# Antibody Fv variants against an SCP2 domain-containing protein

The target was an SCP2 domain-containing protein from Nematocera.

Target sequence (residues named without a prefix): MALKSDPVFERIAKRLESIDPANRQVQQIYKFRIQQNGKVVKTWVLDLKAVKLTESDGPAEATLTMEDDIMFALGTGAMPAKEALAQDKLDVEGQVELIFLLEPFIASLKK

Starting Fv (heavy chain H: and light chain L:, each numbered sequentially): VH: QVQLQQWGAGLLKPSETLSLTCAVYGGSSRDVSWSWIRQPPGKGLEWIGEIYPSGYTIYNPSLKSRVTMSVDTSKNQFSLKVSSVTAADTAVYFCARKNLRRSALDVWGKGTTVTVSS VL: QSVLTQPPSASGTPGQRVSISCSGSSSNGGFDFVWWYQQLPGTAPKLLIFLDNKRPSGVPDRFSGSKSGTSASLAISGLRSEDEADYYCAADDRITDAVVFGTGTKVTVL

Predicted structure:
């Protein structure tokens, strides 16, 4: 089933093709649990150590859970991560500060 | 409720290293970071930096070269070191909790007066 | 060199409304949510307002916050003698993520 956030992950995958592995700024593993009406319908692992994105449910240092529309807003820059967190639209398990390290990478997708 | 208790040496000579510790009692360490803030006599508040449970730090750019923060999660403590102190570092030093769900420093220690002799 | 500028002082008589402005430089991308503190002499600051306009439990509703563009405001309605204190705004700098405190406002009740 197509999700509103699917194009965001397509852009992430394309952005990863241009990353120089020897010159990475962020080397963390993120999991994105995408919900529709409170139910997880798709899970992504963004592994910035291995420089790959997979649709899978693997381990991560930060696990982000949010509605599909919220993921789209975060990925397009329409909503800052701090705002989503403060409004309880984003749940983070693990090392919450890692979402702030990811923001420059996400901002690079607007181009 | 969450309480912060702070301690450290209050009188230093120029060029020494300021060292302060803050202990956290009660509350969760989820969705928080810990900060140090200082206030020179009769002056305003200056944020020094913050540290997350993972050890990730953000420092005030104007102080960054002299500041080191650390956290010991097993003891629920975090610490501040300021190297090469001068009289300009004389201030009341506060530790505080940043609540990421409020985007604000919502719990403060009582303060420690630090005086750097001339 | 981000700065949140406040007037150095404000005053009113009991029962009046006092407002304190807080303005930041827009040249560095601005600031995120604004929060406000009351500081009584010899004490640590106490949080009055967070997320621009929300009050913690126990803060009277005569304290209110607002934000418009690059400027924020704290209002104290029904001014009381115990409101005589220093007041600070604060925010995260959007670029550096550093916390920036406002320059401070001393409120005097006449």
């Amino acid at each position: 089933m197509a999700l509103k956030s699917d194009p965001v992950f397509e852009r992430i995958a394309k952005r990863l093709e241009s990353i120089d592995p020897a010159n990475r700024q962020v080397q963390q593993i993120y999991k994105f649990r995408i919900q529709q009406n409170g139910k997880v319908v798709k899970t992504w692992v963004l592994d910035l150590k291995a420089v790959k994105l997979t649709e899978s449910d693997g381990p991560a240092e930060a696990t982000l859970t949010m509605e599909d529309d919220i993921m789209f807003a975060l990925g397009t820059g329409a909503m800052p991560a701090k705002e989503a967190l403060a409004q309880d639209k984003l749940d983070v398990e693990g090392q919450v500060e890692l979402i702030f390290l990811l923001e420059p990478f996400i901002a690079s997708l607007k181009k | 409720q969450v309480q912060l208790q702070q301690w450290g040496a209050g009188l230093l000579k120029p060029s020494e290293t300021l060292s302060l510790t803050c202990a956290v009692y009660g509350g969760s360490s989820r969705d928080v970071s810990w900060s140090w803030i200082r206030q020179p006599p009769g002056k305003g508040l200056e944020w020094i930096g913050e540290i997350y449970p993972s050890g990730y730090t953000i420092y005030n750019p104007s102080l960054k070269s002299r500041v080191t923060m650390s956290v010991d999660t097993s003891k629920n403590q975090f610490s501040l070191k300021v190297s090469s102190v001068t009289a300009a570092d004389t201030a009341v030093y506060f530790c505080a909790r940043k609540n990421l769900r409020r985007s604000a420093l919502d719990v403060w220690g009582k303060g420690t007066t630090v005086t750097v002799s001339s | 060199q981000s700065v949140l500028t406040q007037p150095p002082s404000a005053s009113g008589t009991p029962g009046q409304r006092v407002s304190i402005s807080c303005s930041g430089s827009s040249s560095n991308g601005g600031f995120d949510f604004v929060w406000w503190y009351q500081q009584l002499p010899g004490t640590a600051p106490k949080l009055l307002i967070f997320l621009d306009n929300k009050r913690p439990s126990g803060v009277p509703d005569r304290f209110s916050g607002s934000k418009s563009g690059t400027s924020a405001s704290l209002a104290i309605s029904g001014l009381r003698s115990e409101d005589e204190a220093d007041y600070y705004c604060a925010a995260d700098d959007r670029i550096t993520d550093a916390v920036v405190f406002g320059t401070g406002t001393k409120v005097t009740v006449l």

All structures and binding outcomes here were predicted by a computational model, and none was measured.

## Trial 1: H:Y52F

H:Y52, in CDR-H2, lay against V96, E97 and F100 on a target helix. Changing it to phenylalanine gave a far better predicted binder, which became the running best. The ring kept V96 and E97 but no longer touched F100. Since only the hydroxyl was removed, that polar group was probably a poor match for this partly hydrophobic patch.

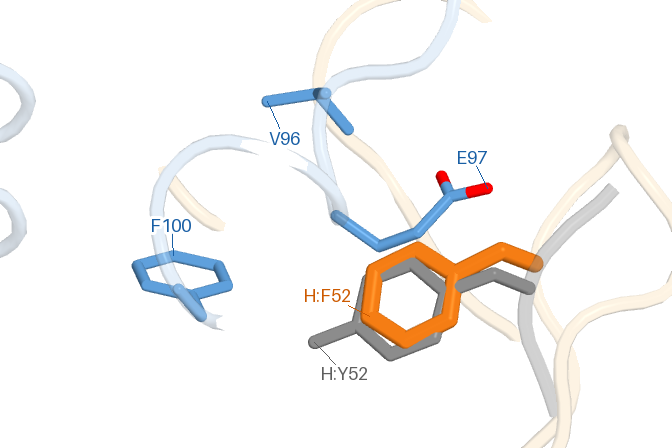
H:Y52F beside V96, E97 and F100, with the old side chain in gray, the new one in orange and target residues in blue. The close-ups each come from a single predicted structure, whose polar contacts are dashed; the discussion ignores those that don't recur across predictions.

## Trial 2: L:F31A

L:F31, a CDR-L1 residue with no steady target contact, was cut back to alanine. The variant ranked far worse than the running best and was dropped.

The alanine made no steady contact either, but the pose shifted. H:R101 lost its contacts with L85 and H:S54 left Q95, while new packing appeared at V96, Q87 and K82. In this background, the ring may have supported the shape of its loop.

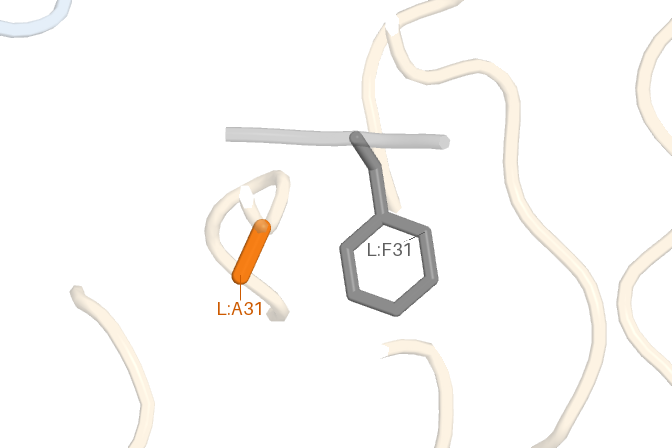
L:F31A, with the old binder laid onto the new pose and no target residue near enough to draw.

## Trial 3: H:L100K

Lysine replaced H:L100, the CDR-H3 leucine resting on V96. By the model, this Fv was far less likely to bind, so leucine stayed. No reliable pose emerged. A plausible cause was the cost of placing a charge against a hydrophobic valine.

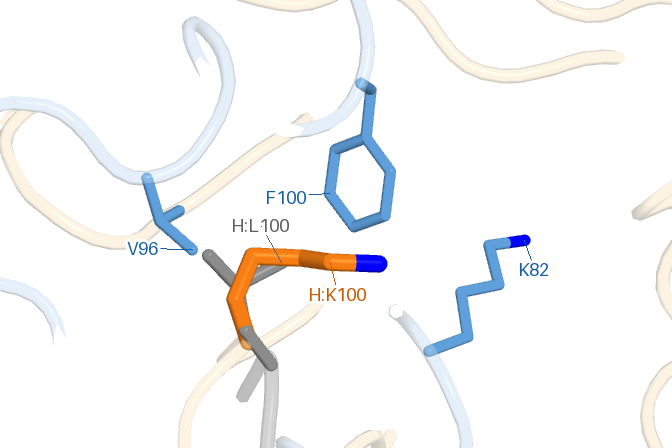
H:L100K with target residues K82, V96 and F100.

## Trial 4: L:D32N

L:D32 in CDR-L1, which only grazed K82, was changed to its neutral amide counterpart. The result was a far poorer predicted binder and was not kept.

L:N32 lay against E83 and hydrogen-bonded to it, L:R94 formed a salt bridge with E83, and L:F33 reached Q87. However, H:R30 lost its hydrogen bond to the V92 backbone and H:S54 lost Q95. The light-chain gains apparently did not repay the heavy-chain losses.

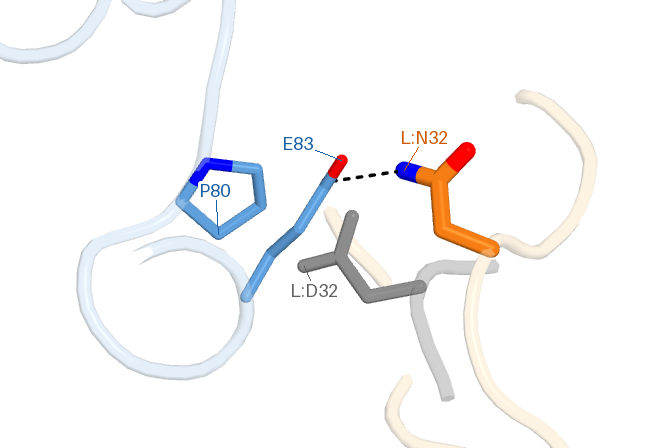
L:D32N near P80 and E83, with the old binder laid onto the new pose.

## Trial 5: H:D31E

H:D31 in CDR-H1 made glancing contact with V92 and V96. Lengthening it to glutamate left the ranking about the same, and aspartate was retained. The new carboxylate sat close to the like charge of D91, so the extra reach seemed to offer nothing useful.

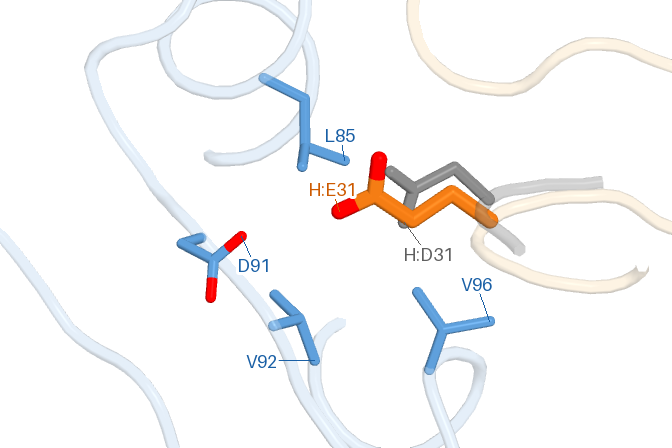
H:D31E with L85, D91, V92 and V96.

## Trial 6: L:L51W

L:L51, the CDR-L2 residue lying against A86, became tryptophan. This design ranked far below the running best and was set aside. The model could not place it on the target with confidence. The indole may have been too bulky for the space beside this helical alanine.

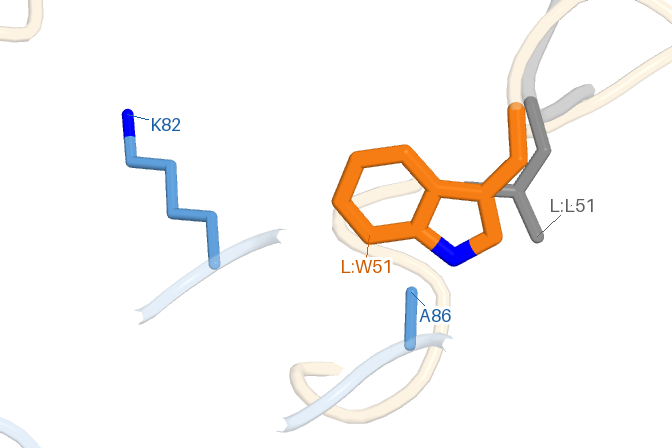
L:L51W with K82 and A86.

## Trial 7: H:D31Y and L:D92F

Two aspartates became aromatic: H:D31, at the fringe of V92 and V96, and L:D92 in CDR-L3, which formed a salt bridge with K82. Predicted binding was far poorer, and neither mutation was carried forward. The pose was uncertain. Removing a charge partner of K82 could have been responsible, but its effect could not be separated from that of the added tyrosine.

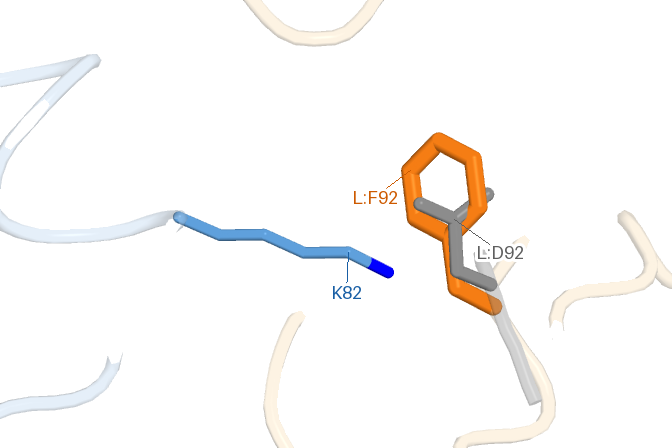
L:D92F near K82, with the variant laid onto the earlier design's pose.

## Trial 8: H:Y56F and L:L51I

H:Y56 in CDR-H2, which contacted E97 and L101, lost its hydroxyl, while L:L51, next to A86, became isoleucine. Together they ranked far worse, leaving the running best unchanged.

L:I51 still touched A86, but H:F56 kept only L101, and the pose moved. H:R30 lost both D91 and V92, and H:F52 came off V96. New contacts, including H:L100 with F100 and H:R101 with the V92 backbone, evidently did not compensate. Either of these conservative mutations could have caused the shift.

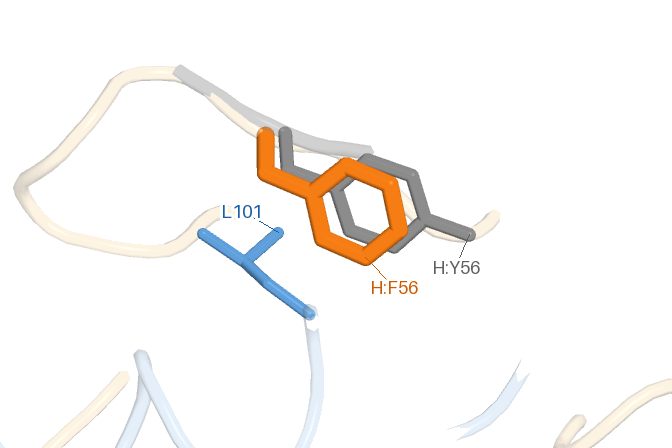
H:Y56F beside L101, with the old binder laid onto the new pose.

## Trial 9: H:F52M

Methionine took the place of H:F52, whose ring sat on V96 and E97. The model judged the variant far less likely to bind, and phenylalanine remained.

In a shifted pose, H:M52 touched E97 and F100, while H:D31 moved in against V96. H:R30 lost its links to D91 and V92, and H:S54 lost Q95. Taken with trial 1, this suggested that the site favored a rigid, nonpolar ring over either a flexible chain or a hydroxyl-bearing ring.

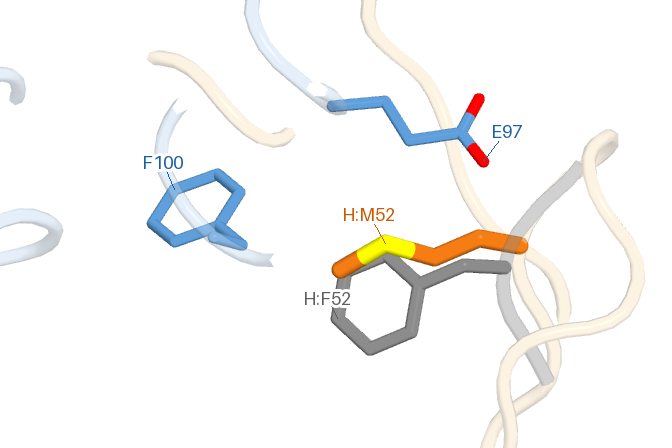
H:F52M with E97 and F100, the old binder superposed on the new pose.

## Trial 10: L:G29I

L:G29 in CDR-L1, which had no consistent contact with the target, became isoleucine. The variant ranked better, and L:G29I joined H:Y52F in the running best.

The isoleucine made no steady target contact of its own, but nearby L:D32 now settled against K82. A branched side chain restricts the backbone much more than glycine does, so it may have steadied the loop in a useful shape.

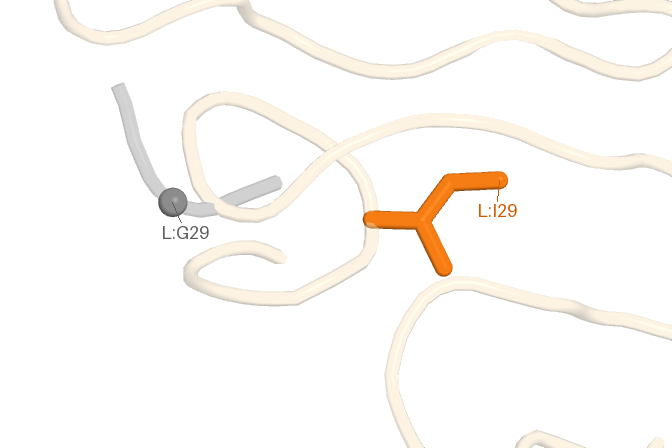
L:G29I, with the old binder laid onto the new pose and no target residue within drawing range.

## Trial 11: L:D32N

The asparagine mutation was repeated in the new background, where L:D32 both leaned on K82 and formed a salt bridge with it. It gave a poorer predicted binder and was discarded. L:N32 only brushed the lysine, which suggested that the negative charge had held the two side chains together.

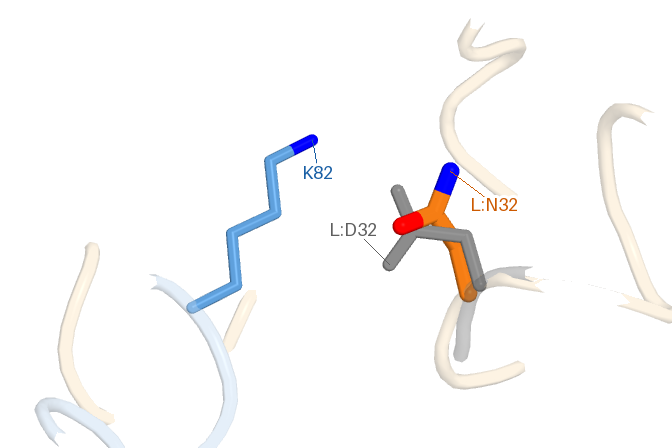
L:D32N beside K82.

## Trial 12: L:F31A and L:R94D

L:F31 became alanine, and L:R94 in CDR-L3 became aspartate. Neither original residue had a steady target contact. The model rated this pair more likely to bind, and both mutations entered the running best.

L:A31 still made no steady contact, and L:D94 only just reached K82. L:D32 lost its close packing with K82 but kept the salt bridge. These contacts did not readily explain the gain. The charge reversal may have suited the nearby lysine, and L:I29 may have made the ring at L:31 more dispensable than in trial 2, but neither mutation was tested alone in this background.

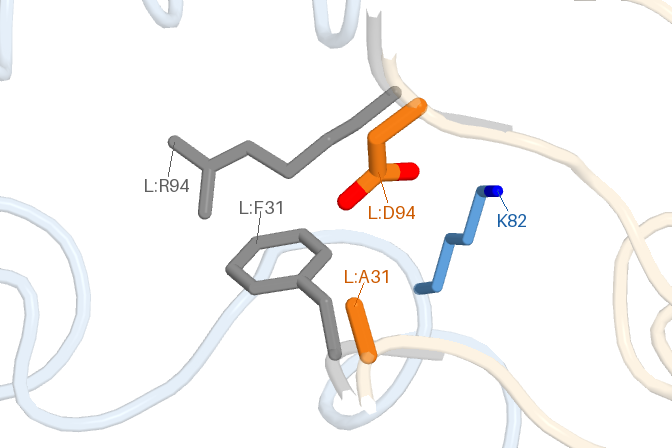
L:R94D and L:F31A, shown with K82.

## Trial 13: H:Y56I and L:F33Y

Isoleucine replaced H:Y56, which lay over E97 and L101. Tyrosine replaced L:F33 in CDR-L1, which spanned K82, E83 and A86. The double mutant ranked far worse and was not kept. It had no dependable pose. Either the loss of a broad ring at H:56 or the extra hydroxyl at L:33 might have spoiled the fit against the target's helices.

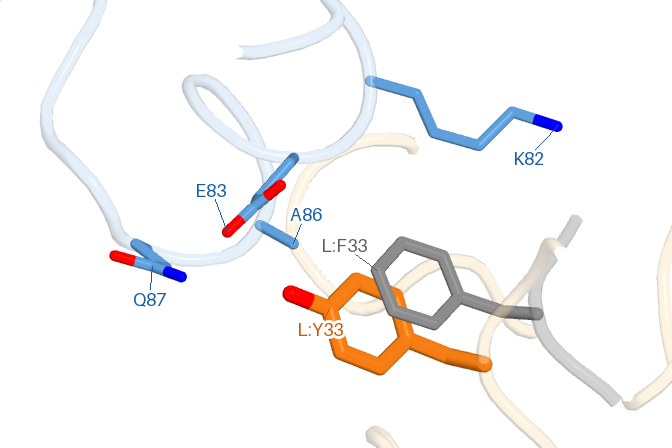
L:F33Y with K82, E83, A86 and Q87.

## Trial 14: H:R101H

H:R101 in CDR-H3 lay along L85, hydrogen-bonded to the backbones of L85 and L90, and formed a salt bridge with D88. With histidine there, the Fv was a far poorer predicted binder, so arginine stayed. The model did not settle on a pose. Histidine, being shorter and mostly neutral, probably could not reproduce this network.

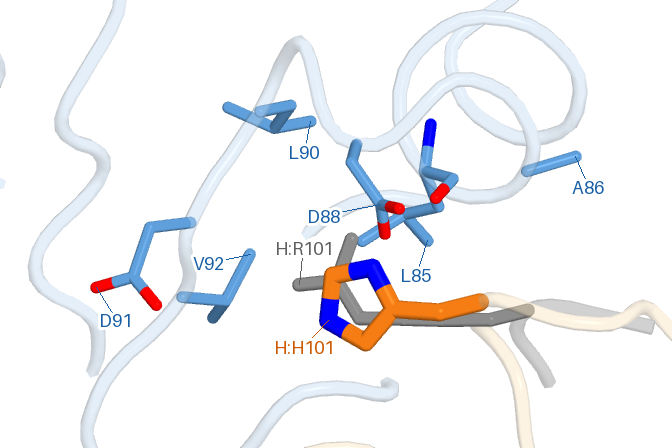
H:R101H among L85, A86, D88, L90, D91 and V92.

## Trial 15: H:F52L and H:S54E

Two CDR-H2 residues changed together. H:F52, against V96 and E97, became leucine, and H:S54, which touched Q95 and hydrogen-bonded to E97, became glutamate. Modelled binding became far less likely, and both mutations were rejected. No trustworthy pose was found. Repulsion between the new glutamate and E97 was one possible cause and loss of the ring another, and this trial could not distinguish them.

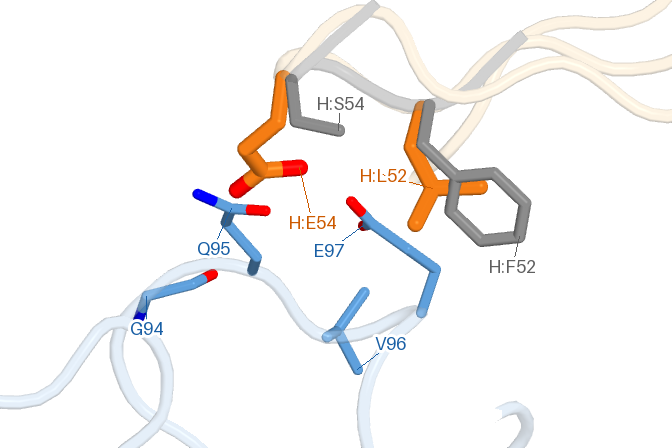
H:S54E and H:F52L near G94, Q95, V96 and E97, with the variant laid onto the earlier design's pose.

## Trial 16: L:D32N

L:D32, still salt-bridged to K82, was changed to asparagine with L:A31 and L:D94 now present. The variant ranked about level with the running best, which kept its aspartate.

L:N32 formed a hydrogen bond to K82 in place of the salt bridge. The added acid at L:94 may have made the charge at L:32 less important than in trials 4 and 11.

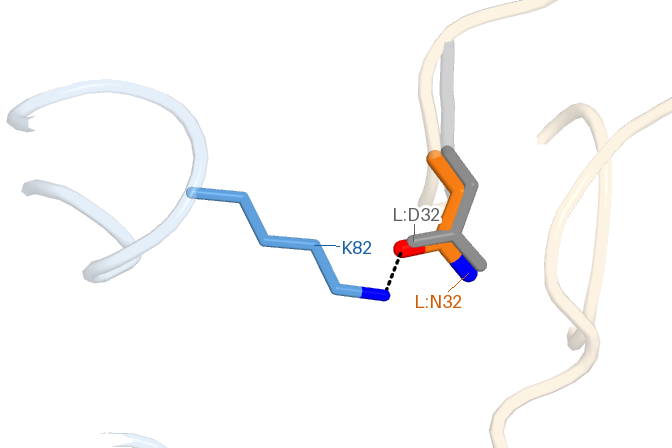
L:D32N with target residue K82.

## Trial 17: H:R101Y

Tyrosine was substituted for H:R101, the partner of L85, D88 and L90. The design ranked far worse and was dropped. As with histidine, its placement was uncertain. Both results pointed to a need for arginine's long reach, positive charge and hydrogen-bond donors, a combination that neither ring offered.

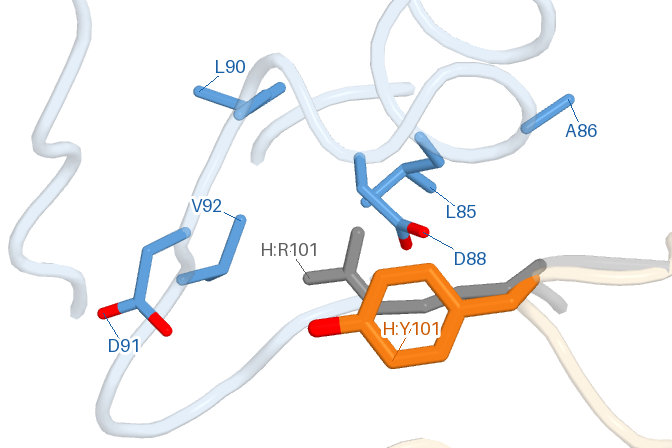
H:R101Y near L85, D88, L90 and D91, with the variant laid onto the earlier design's pose.

## The overall best design

The best design carried H:Y52F, L:G29I, L:F31A and L:R94D. It ranked far better than the start, and its interface was predicted with confidence.

Final sequence: VH: QVQLQQWGAGLLKPSETLSLTCAVYGGSSRDVSWSWIRQPPGKGLEWIGEIFPSGYTIYNPSLKSRVTMSVDTSKNQFSLKVSSVTAADTAVYFCARKNLRRSALDVWGKGTTVTVSS VL: QSVLTQPPSASGTPGQRVSISCSGSSSNIGADFVWWYQQLPGTAPKLLIFLDNKRPSGVPDRFSGSKSGTSASLAISGLRSEDEADYYCAADDDITDAVVFGTGTKVTVL

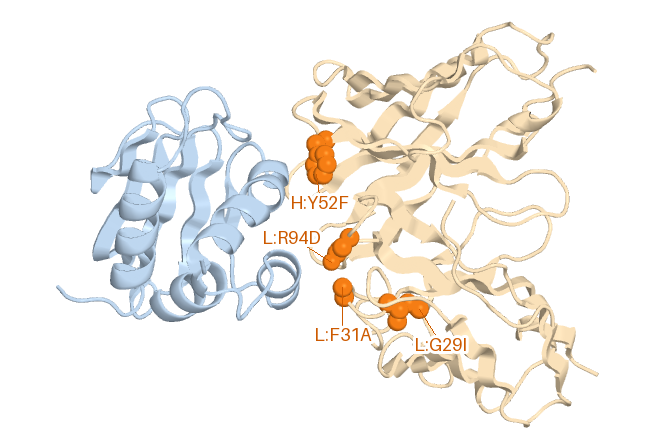
The whole final complex, with the target in pale blue, the binder in pale orange and side chains that differ from the start as orange spheres.

## What the predictions favored

Along the helix bearing V96, E97 and L101, the predictions favored hydrophobic and aromatic side chains: phenylalanine at H:52, tyrosine at H:56 and leucine at H:100. The small, polar H:S54 added a hydrogen bond to E97.

The acidic stretch around D88 and D91 was met by arginines. H:R101 engaged D88 and the nearby backbone, and tolerated neither replacement tried. H:R30 held D91 and the V92 backbone. It was never mutated, but the modelled poses that lost its V92 hydrogen bond all ranked far worse.

On the light-chain side, the favored design placed L:D32 and L:D92 against K82, with L:D94 nearby, and covered A86 with the nonpolar L:F33 and L:L51. Isoleucine at L:29 helped without steady target contact, and the effects of mutations at L:31 and L:32 appeared to depend on the surrounding sequence.

The single mutations argued against tyrosine or methionine at H:52, lysine at H:100, histidine or tyrosine at H:101, and tryptophan at L:51. Removing the acid at L:92, adding one at H:54, or altering H:Y56 or L:F33 also looked risky, although those mutations were tested only in pairs.